Mutations in a nanobody against GcvH

We start with a 115-residue nanobody, modelled against strands and neighbouring loops of GcvH, a glycine cleavage system protein from a Gammaproteobacteria bacterium. All structures and binding effects here are computed, not measured.

Target: MSLPHDRYYSPDHVWLARDGETLLLGITEHAQDALGQIESINLPAIGERLVADAICGTLESVKTVSDLVAPIAATVIEHNAAIASDPGIVNDEPFEGGWLVRLSEFAETGLTELLTSTEYAEMI

Starting nanobody: QVQLQESGGGLVQAGGSLRLSCAASGSIFSDYLTTWYRQAPGKQREWVATMLPNGNKVYASSVEGRFTLSRDNAKNTVYLQMNSLKPEDTAVYYCNLEDRTGGYWGQGTQVTVSS

Folding the sequences together gives this model.
């Protein structure tokens, strides 16, 4: 599966994509494949301030539990309602319908420290 | 508990304007994120705009430049001014207040934009 070029990536397999003045956050296809079928997701609360490189949630699969590591400091303003009842969307559409949270209140300089799709592809 | 009441919906011709109101009990908007969502029949709920506690405002790309949030703290009311309305803006509009511990929803107000 090709990596979208319109977004930023972290070494912890998290992506950020612009949506107007906000960012969408999700996990990469590589991350969902390593996890296997996801059964539950603990997201940071709406209104919570994320700290760059800090654990902000978890993804639990049939095989393991993985930490969700915030790639940037930002405020959570929305959860993807679709994944609450069907976390498997994250496996099926990690870059599209499988987004996790919407973020605001971030510094542009935080994005410049993240990986391009090319840089992320070289790391994995 | 917080009670929310949306109002200001109605039928309007394309290109027209409406102003939605979200009135809350108590003085709470400075403590909460205030979000407008909309939902058309048979579609998933769509995020429209959020006002953060500090007054910063963010908008969905589909409405940016046409919709404007404002707040009147004395009336405990957040407004959504909707200009240049399009038929695709037709939906029930919901006001939501959230903090890190939970949230409150209104019952919604119908907006119908005829072509």
């Amino acid at each position: 599966m090709s990596l979208p070029h319109d977004r930023y990536y972290s070494p912890d397999h998290v992506w950020l994509a612009r949506d107007g003045e906000t960012l969408l956050l999700g996990i990469t296809e590589h991350a969902q494949d390593a996890l296997g079928q996801i059964e539950s997701i603990n997201l940071p609360a709406i209104g919570e301030r994320l700290v760059a490189d800090a654990i902000c949630g978890t993804l639990e699969s049939v095989k393991t539990v993985s930490d969700l590591v915030a790639p940037i400091a930002a405020t959570v303003i929305e959860h993807n309602a679709a994944i609450a009842s069907d976390p498997g969307i994250v496996n099926d559409e990690p870059f599209e319908g499988g987004w996790l949270v919407r973020l605001s209140e971030f510094a542009e300089t935080g994005l410049t420290e993240l990986l391009t799709s090319t840089e992320y592809a070289e790391m994995i | 508990q917080v009670q929310l009441q949306e109002s200001g919906g109605g039928l309007v011709q394309a290109g027209g304007s409406l102003r939605l109101s979200c009135a809350a009990s108590g003085s709470i908007f400075s403590d909460y994120l205030t979000t407008w969502y909309r939902q058309a029949p048979g579609k998933q709920r769509e995020w429209v705009a959020t006002m953060l506690p500090n007054g910063n405002k963010v908008y969905a790309s589909s409405v940016e430049g046409r919709f404007t949030l404002s707040r009147d703290n004395a009336k405990n009311t957040v407004y959504l001014q909707m200009n240049s309305l399009k038929p695709e803006d037709t939906a029930v509009y919901y006001c939501n207040l959230e903090d890190r511990t939970g949230g409150y929803w209104g019952q919604g107000t119908q907006v119908t934009v005829s072509s």

Numbering runs sequentially along each chain, not by an antibody scheme. The nanobody's framework lays W47 against target T22, I77, E78 and R102, and Y37 against E78, while its E64 sits near the like-charged target E21. In CDR1, L33 touches target G47 and I77. In CDR2, L52 rests on target E105, N56 hydrogen-bonds to that glutamate, and V58 meets target T22. CDR3 sets E98 against target I46, and R100 against G47 and E48. Every mutation below is in the nanobody.

1. We begin with N54S in CDR2, where the asparagine only grazes target E105. Predicted binding is stronger, and this becomes the running best. The serine hydrogen-bonds to E105, and nanobody L52 gains contact with target I77. The shorter side chain probably puts its hydroxyl at a good distance from the glutamate.

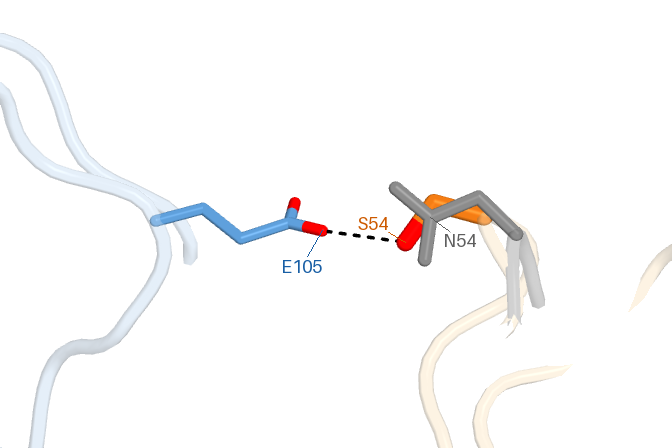
N54S beside target E105, with the old side chain gray, the new one orange and the target blue. Only one of the repeated predictions is pictured each time, with dashes for its possible hydrogen bonds; the text follows the consensus of the predictions, so the two can differ.

2. Next comes V58Y, at a CDR2 valine resting on target T22. Predicted affinity is essentially unchanged, so valine stays. The tyrosine reaches target E21, T22, S104 and E105, hydrogen-bonding to the last. However, nanobody S54 loses its bond to E105, and L52 leaves target T75 and I77, so gains and losses may cancel.

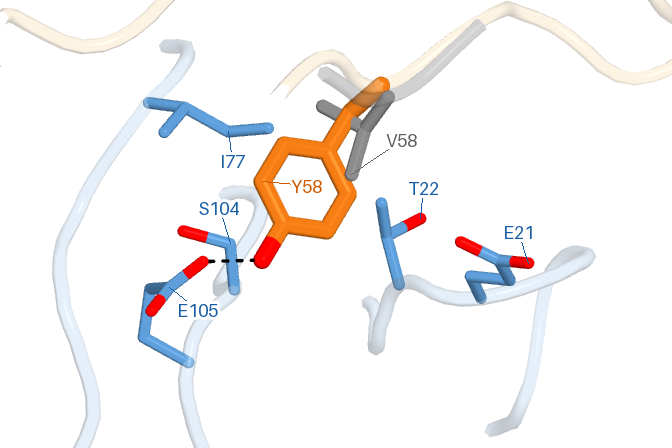
V58Y with target E21, T22, I77, S104 and E105.

3. L52V+R100Y changes the CDR2 leucine lying against target T75, I77 and E105, and the CDR3 arginine against target E48. The pair is expected to reduce affinity and is dropped. V52 keeps only E105, Y100 still meets E48, and the S54 hydrogen bond disappears. Either reduced hydrophobic contact or losing a positive charge beside a glutamate could be responsible.

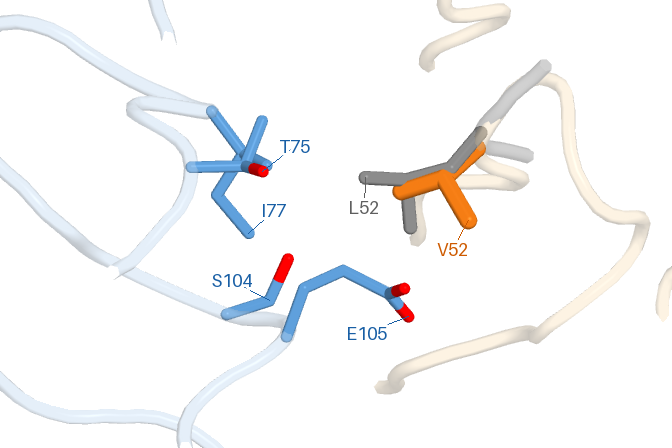
L52V with target T75, I77, S104 and E105.

4. In CDR1, T35N replaces a threonine that brushes target I77. Predicted affinity decreases sharply, and we keep threonine. The variant cannot be placed reliably on the target, so no contacts explain the result. Perhaps a more polar amide fits poorly beside the isoleucine.

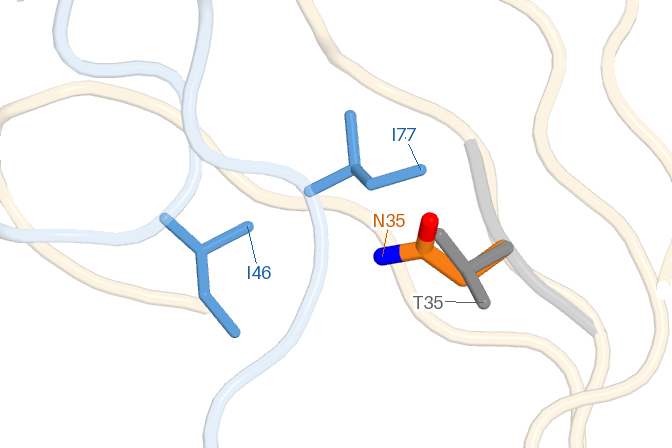
T35N laid onto the earlier design's pose, with target I46 and I77.

5. Now consider F29S+E98A. F29 in CDR1 has no consistent target contact, while E98 in CDR3 lies against target I46. The pair is predicted to stabilize the complex and becomes the running best. S29 also lacks a steady partner, A98 only skims I46, and nanobody Y37 regains the contact with target E78 that it had at the start. Removing a negative charge from beside a hydrophobic residue on an acidic surface may help, but neither mutation is tested alone.

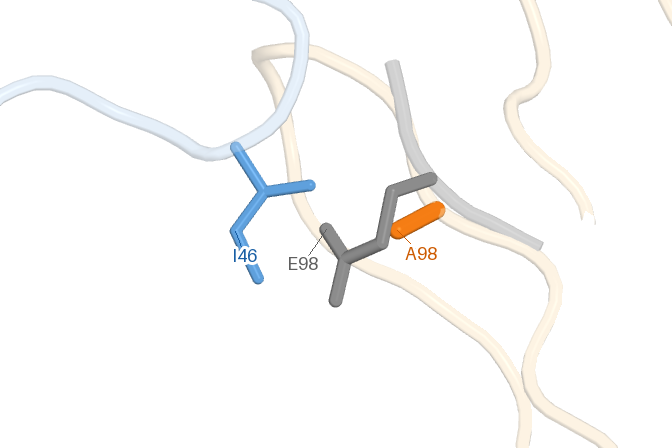
E98A with target I46.

6. A98Y+D99E alters neighbouring CDR3 residues, both in faint contact with target I46. Predicted binding is weaker, so the running best stands. Y98 settles against I46, but E99 has no lasting contact and nanobody R100 loses target E48. The larger side chains may shift the loop.

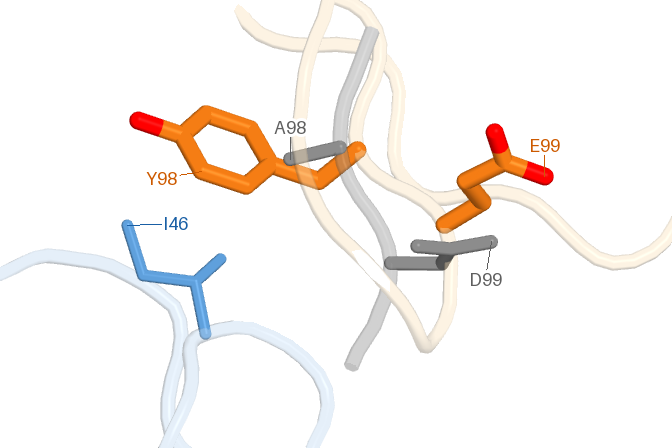
A98Y+D99E with target I46.

7. This step tries V58Y on the current running best, where the valine still touches target T22. Predicted binding is about the same, and the mutation is left out. Tyrosine spreads over target E21, T22, I77, S104 and E105 and hydrogen-bonds to E105. Meanwhile the nanobody loses its S54 bond, its L52 contact with T75 and its Y37 contact with E78. Again, this looks like an even trade.

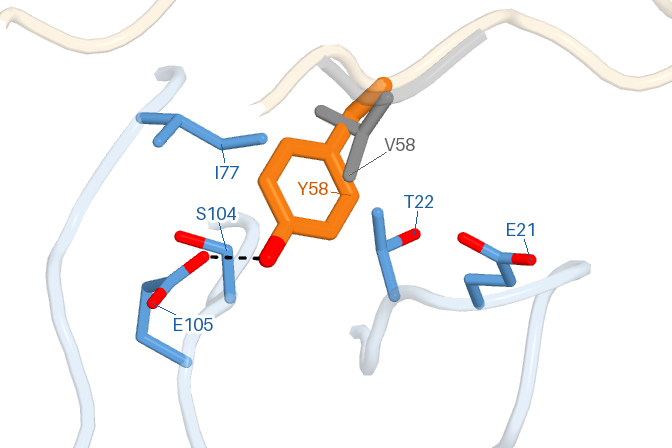
V58Y with target E21, T22, I77, S104 and E105.

8. L52I swaps the leucine spanning target T75, I77 and E105 for its isomer. This is predicted to destabilize the complex greatly, and leucine stays. Isoleucine holds I77 and E105 but misses T75, while nanobody Y37 and R100 lose target E78 and E48, respectively. With size and hydrophobicity so similar, branching closer to the backbone is the likely problem.

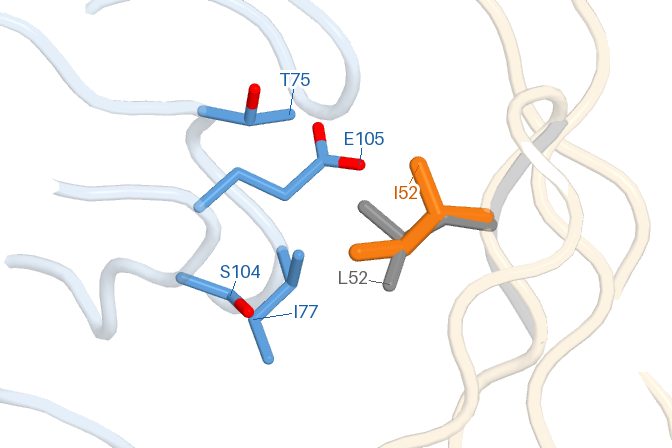
L52I with target T75, I77, S104 and E105.

9. T50W+Y59K falls within CDR2, where T50 sits against target I77 and Y59 grazes target E21. Predicted binding is far weaker, and the pair is discarded. No dependable arrangement of the complex emerges. Tryptophan may be too bulky for the space beside I77, though the lysine could contribute.

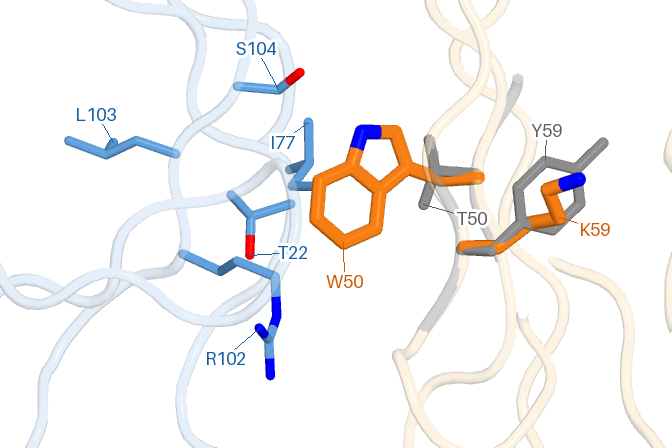
T50W+Y59K laid onto the earlier design's pose, with target T22, I77, R102, L103 and S104.

10. L33I+Y59R changes the CDR1 leucine on target G47 and I77, along with the tyrosine near target E21. Predicted affinity decreases, so neither is kept. I33 touches target I46 and G47 but not I77, R59 scarcely reaches E21, and nanobody R100 loses target E48. Slipping off I77 plausibly costs something, and the new positive charge forms no evident salt bridge.

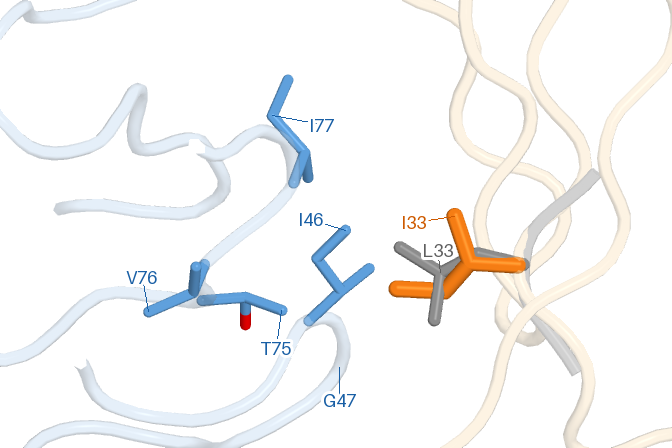
L33I with target I46, G47, T75, V76 and I77.

11. L33P puts proline in place of that same leucine on target G47 and I77. It is expected to reduce affinity substantially and is set aside. Proline also trades I77 for target I46, and nanobody L52, V58 and R100 lose target T75, T22 and E48, respectively. Its short reach and constrained backbone may alter how the whole nanobody sits.

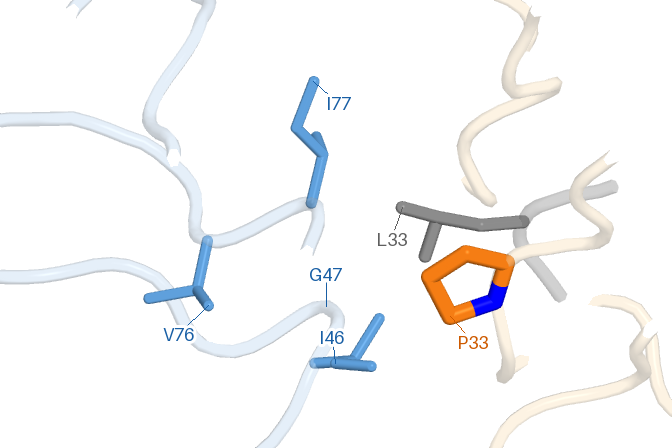
L33P with target I46, G47, V76 and I77.

12. L33I+S54Y replaces both the leucine touching target G47 and I77 and the serine bonded to target E105. Predicted affinity decreases steeply, leaving the running best in place. The variant's position on the target is uncertain. The loss exceeds that in step 10, which shares L33I, suggesting that a large ring fits poorly at position 54, although S54Y is not isolated.

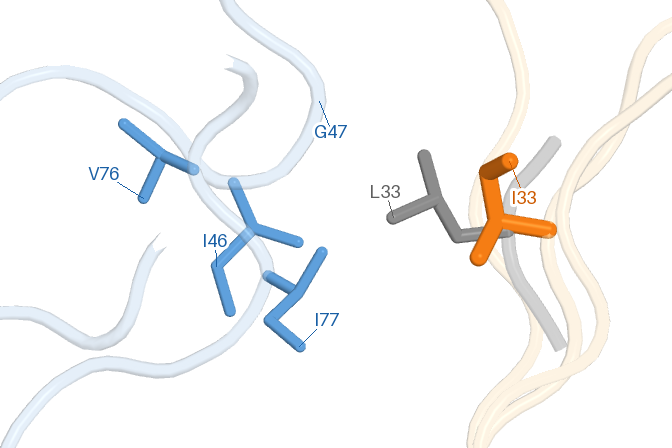
L33I laid onto the earlier design's pose, with target I46, G47, V76 and I77.

13. L52Y brings an aromatic ring to the leucine's site against target T75, I77 and E105. Predicted binding is much weaker, and we retain leucine. There is no trustworthy model of the new contacts, but a long, rigid ring may not fit where leucine does.

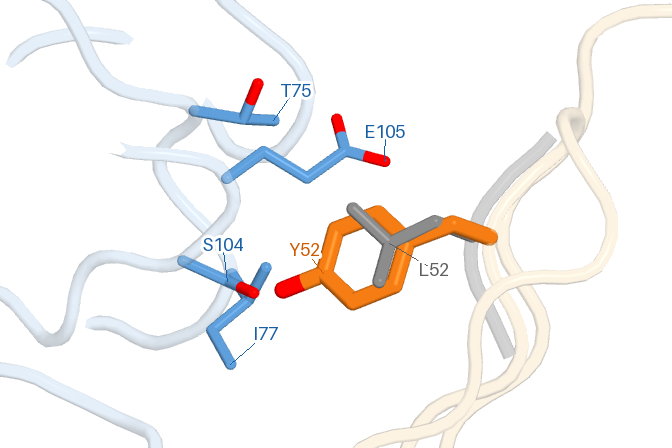
L52Y laid onto the earlier design's pose, with target T75, I77, S104 and E105.

14. In CDR2, N56A+K57S replaces an asparagine hydrogen-bonded to target E105 and a lysine brushing target E21. The pair is predicted to destabilize the complex severely and is dropped. A56 has no steady contact, while S57 still brushes E21. Nanobody S54 also loses its bond to E105, and L52 loses target T75. The broken hydrogen bonding is a likely cause, though removing a positive charge may matter too.

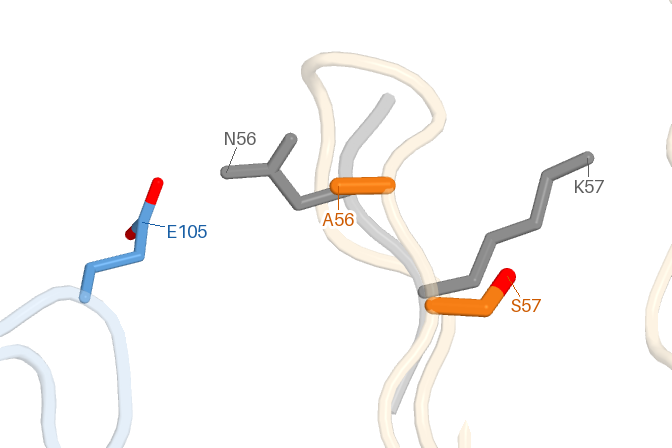
N56A+K57S with target E105.

15. T50I makes the threonine against target I77 larger and more hydrophobic. This is expected to reduce affinity greatly, so threonine remains. The complex has no well-defined geometry to inspect. Together with step 9, the result suggests limited room here, or a role for the threonine hydroxyl.

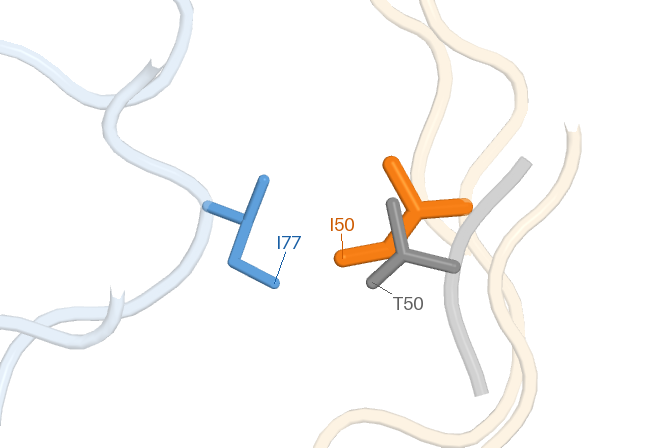
T50I with target I77.

16. Y59T shortens the tyrosine that lightly touches target E21. Predicted affinity holds roughly level, and the running best is unchanged. Threonine touches E21 just as lightly, so the ring probably contributes little to the interface.

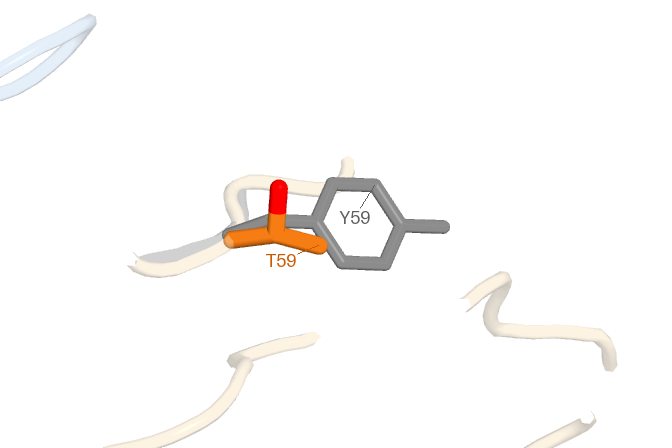
Y59T, with no target residue close enough to be drawn.

17. L52H places histidine where leucine meets target T75, I77 and E105. Predicted binding is far weaker, and the mutation is not kept. The nanobody's placement is unresolved. A flat, polar ring is probably a poor substitute for leucine's shape and hydrophobic surface.

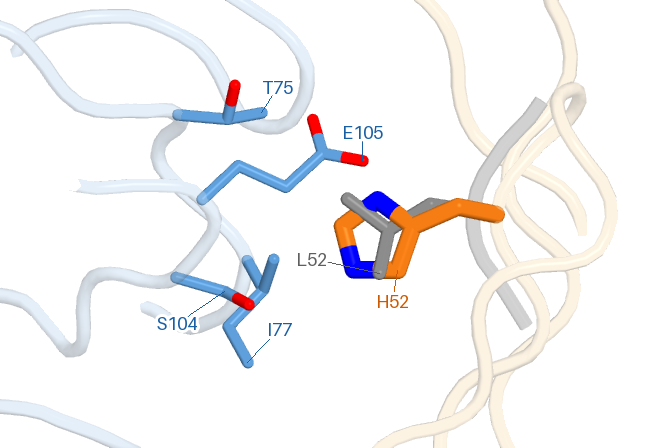
L52H laid onto the earlier design's pose, with target T75, I77, S104 and E105.

The best design overall comes from step 5 and carries F29S+N54S+E98A. Its predicted binding is much stronger than that of the starting design, with moderate confidence in the modelled interface.

Final nanobody: QVQLQESGGGLVQAGGSLRLSCAASGSISSDYLTTWYRQAPGKQREWVATMLPSGNKVYASSVEGRFTLSRDNAKNTVYLQMNSLKPEDTAVYYCNLADRTGGYWGQGTQVTVSS

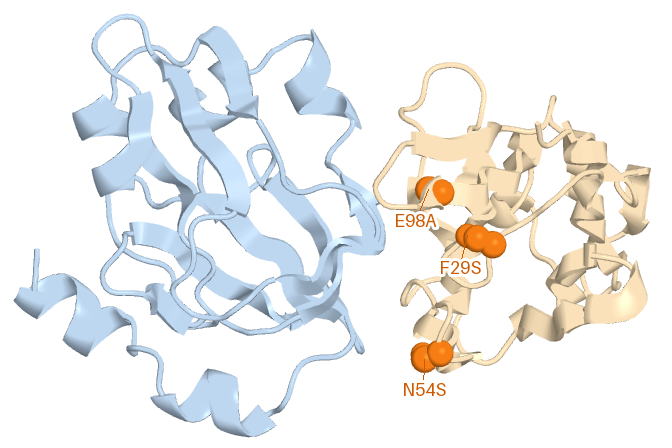
The final complex, with the target pale blue, the nanobody pale orange and the side chains that differ from the start as orange spheres.

So what does this target want from a binder? The predictions favor a close fit around target I77, supplied by nanobody L33, W47, T50 and L52. That means leucine at 33 and 52 and a compact threonine at 50, with the framework tryptophan never varied. Beside this patch, they favor small hydrogen-bond donors, S54 and N56, facing target E105. Nanobody Y37, V58 and R100 extend the interface to target E78, T22 and E48, respectively. Serine at 29 and alanine at 98 are favored as a pair.

The predictions argue against reshaping L52, since smaller, differently branched and aromatic replacements all appear in designs with weaker predicted binding. They also disfavor proline at 33, asparagine at 35 and extra bulk at 50. On the evidence of paired mutations, a large ring at 54 and loss of the donor at 56 are best avoided too. Tyrosine at 58 and threonine at 59 are tolerated without predicted gain, and added contacts seem to offer little when they displace existing ones around target I77 and E105.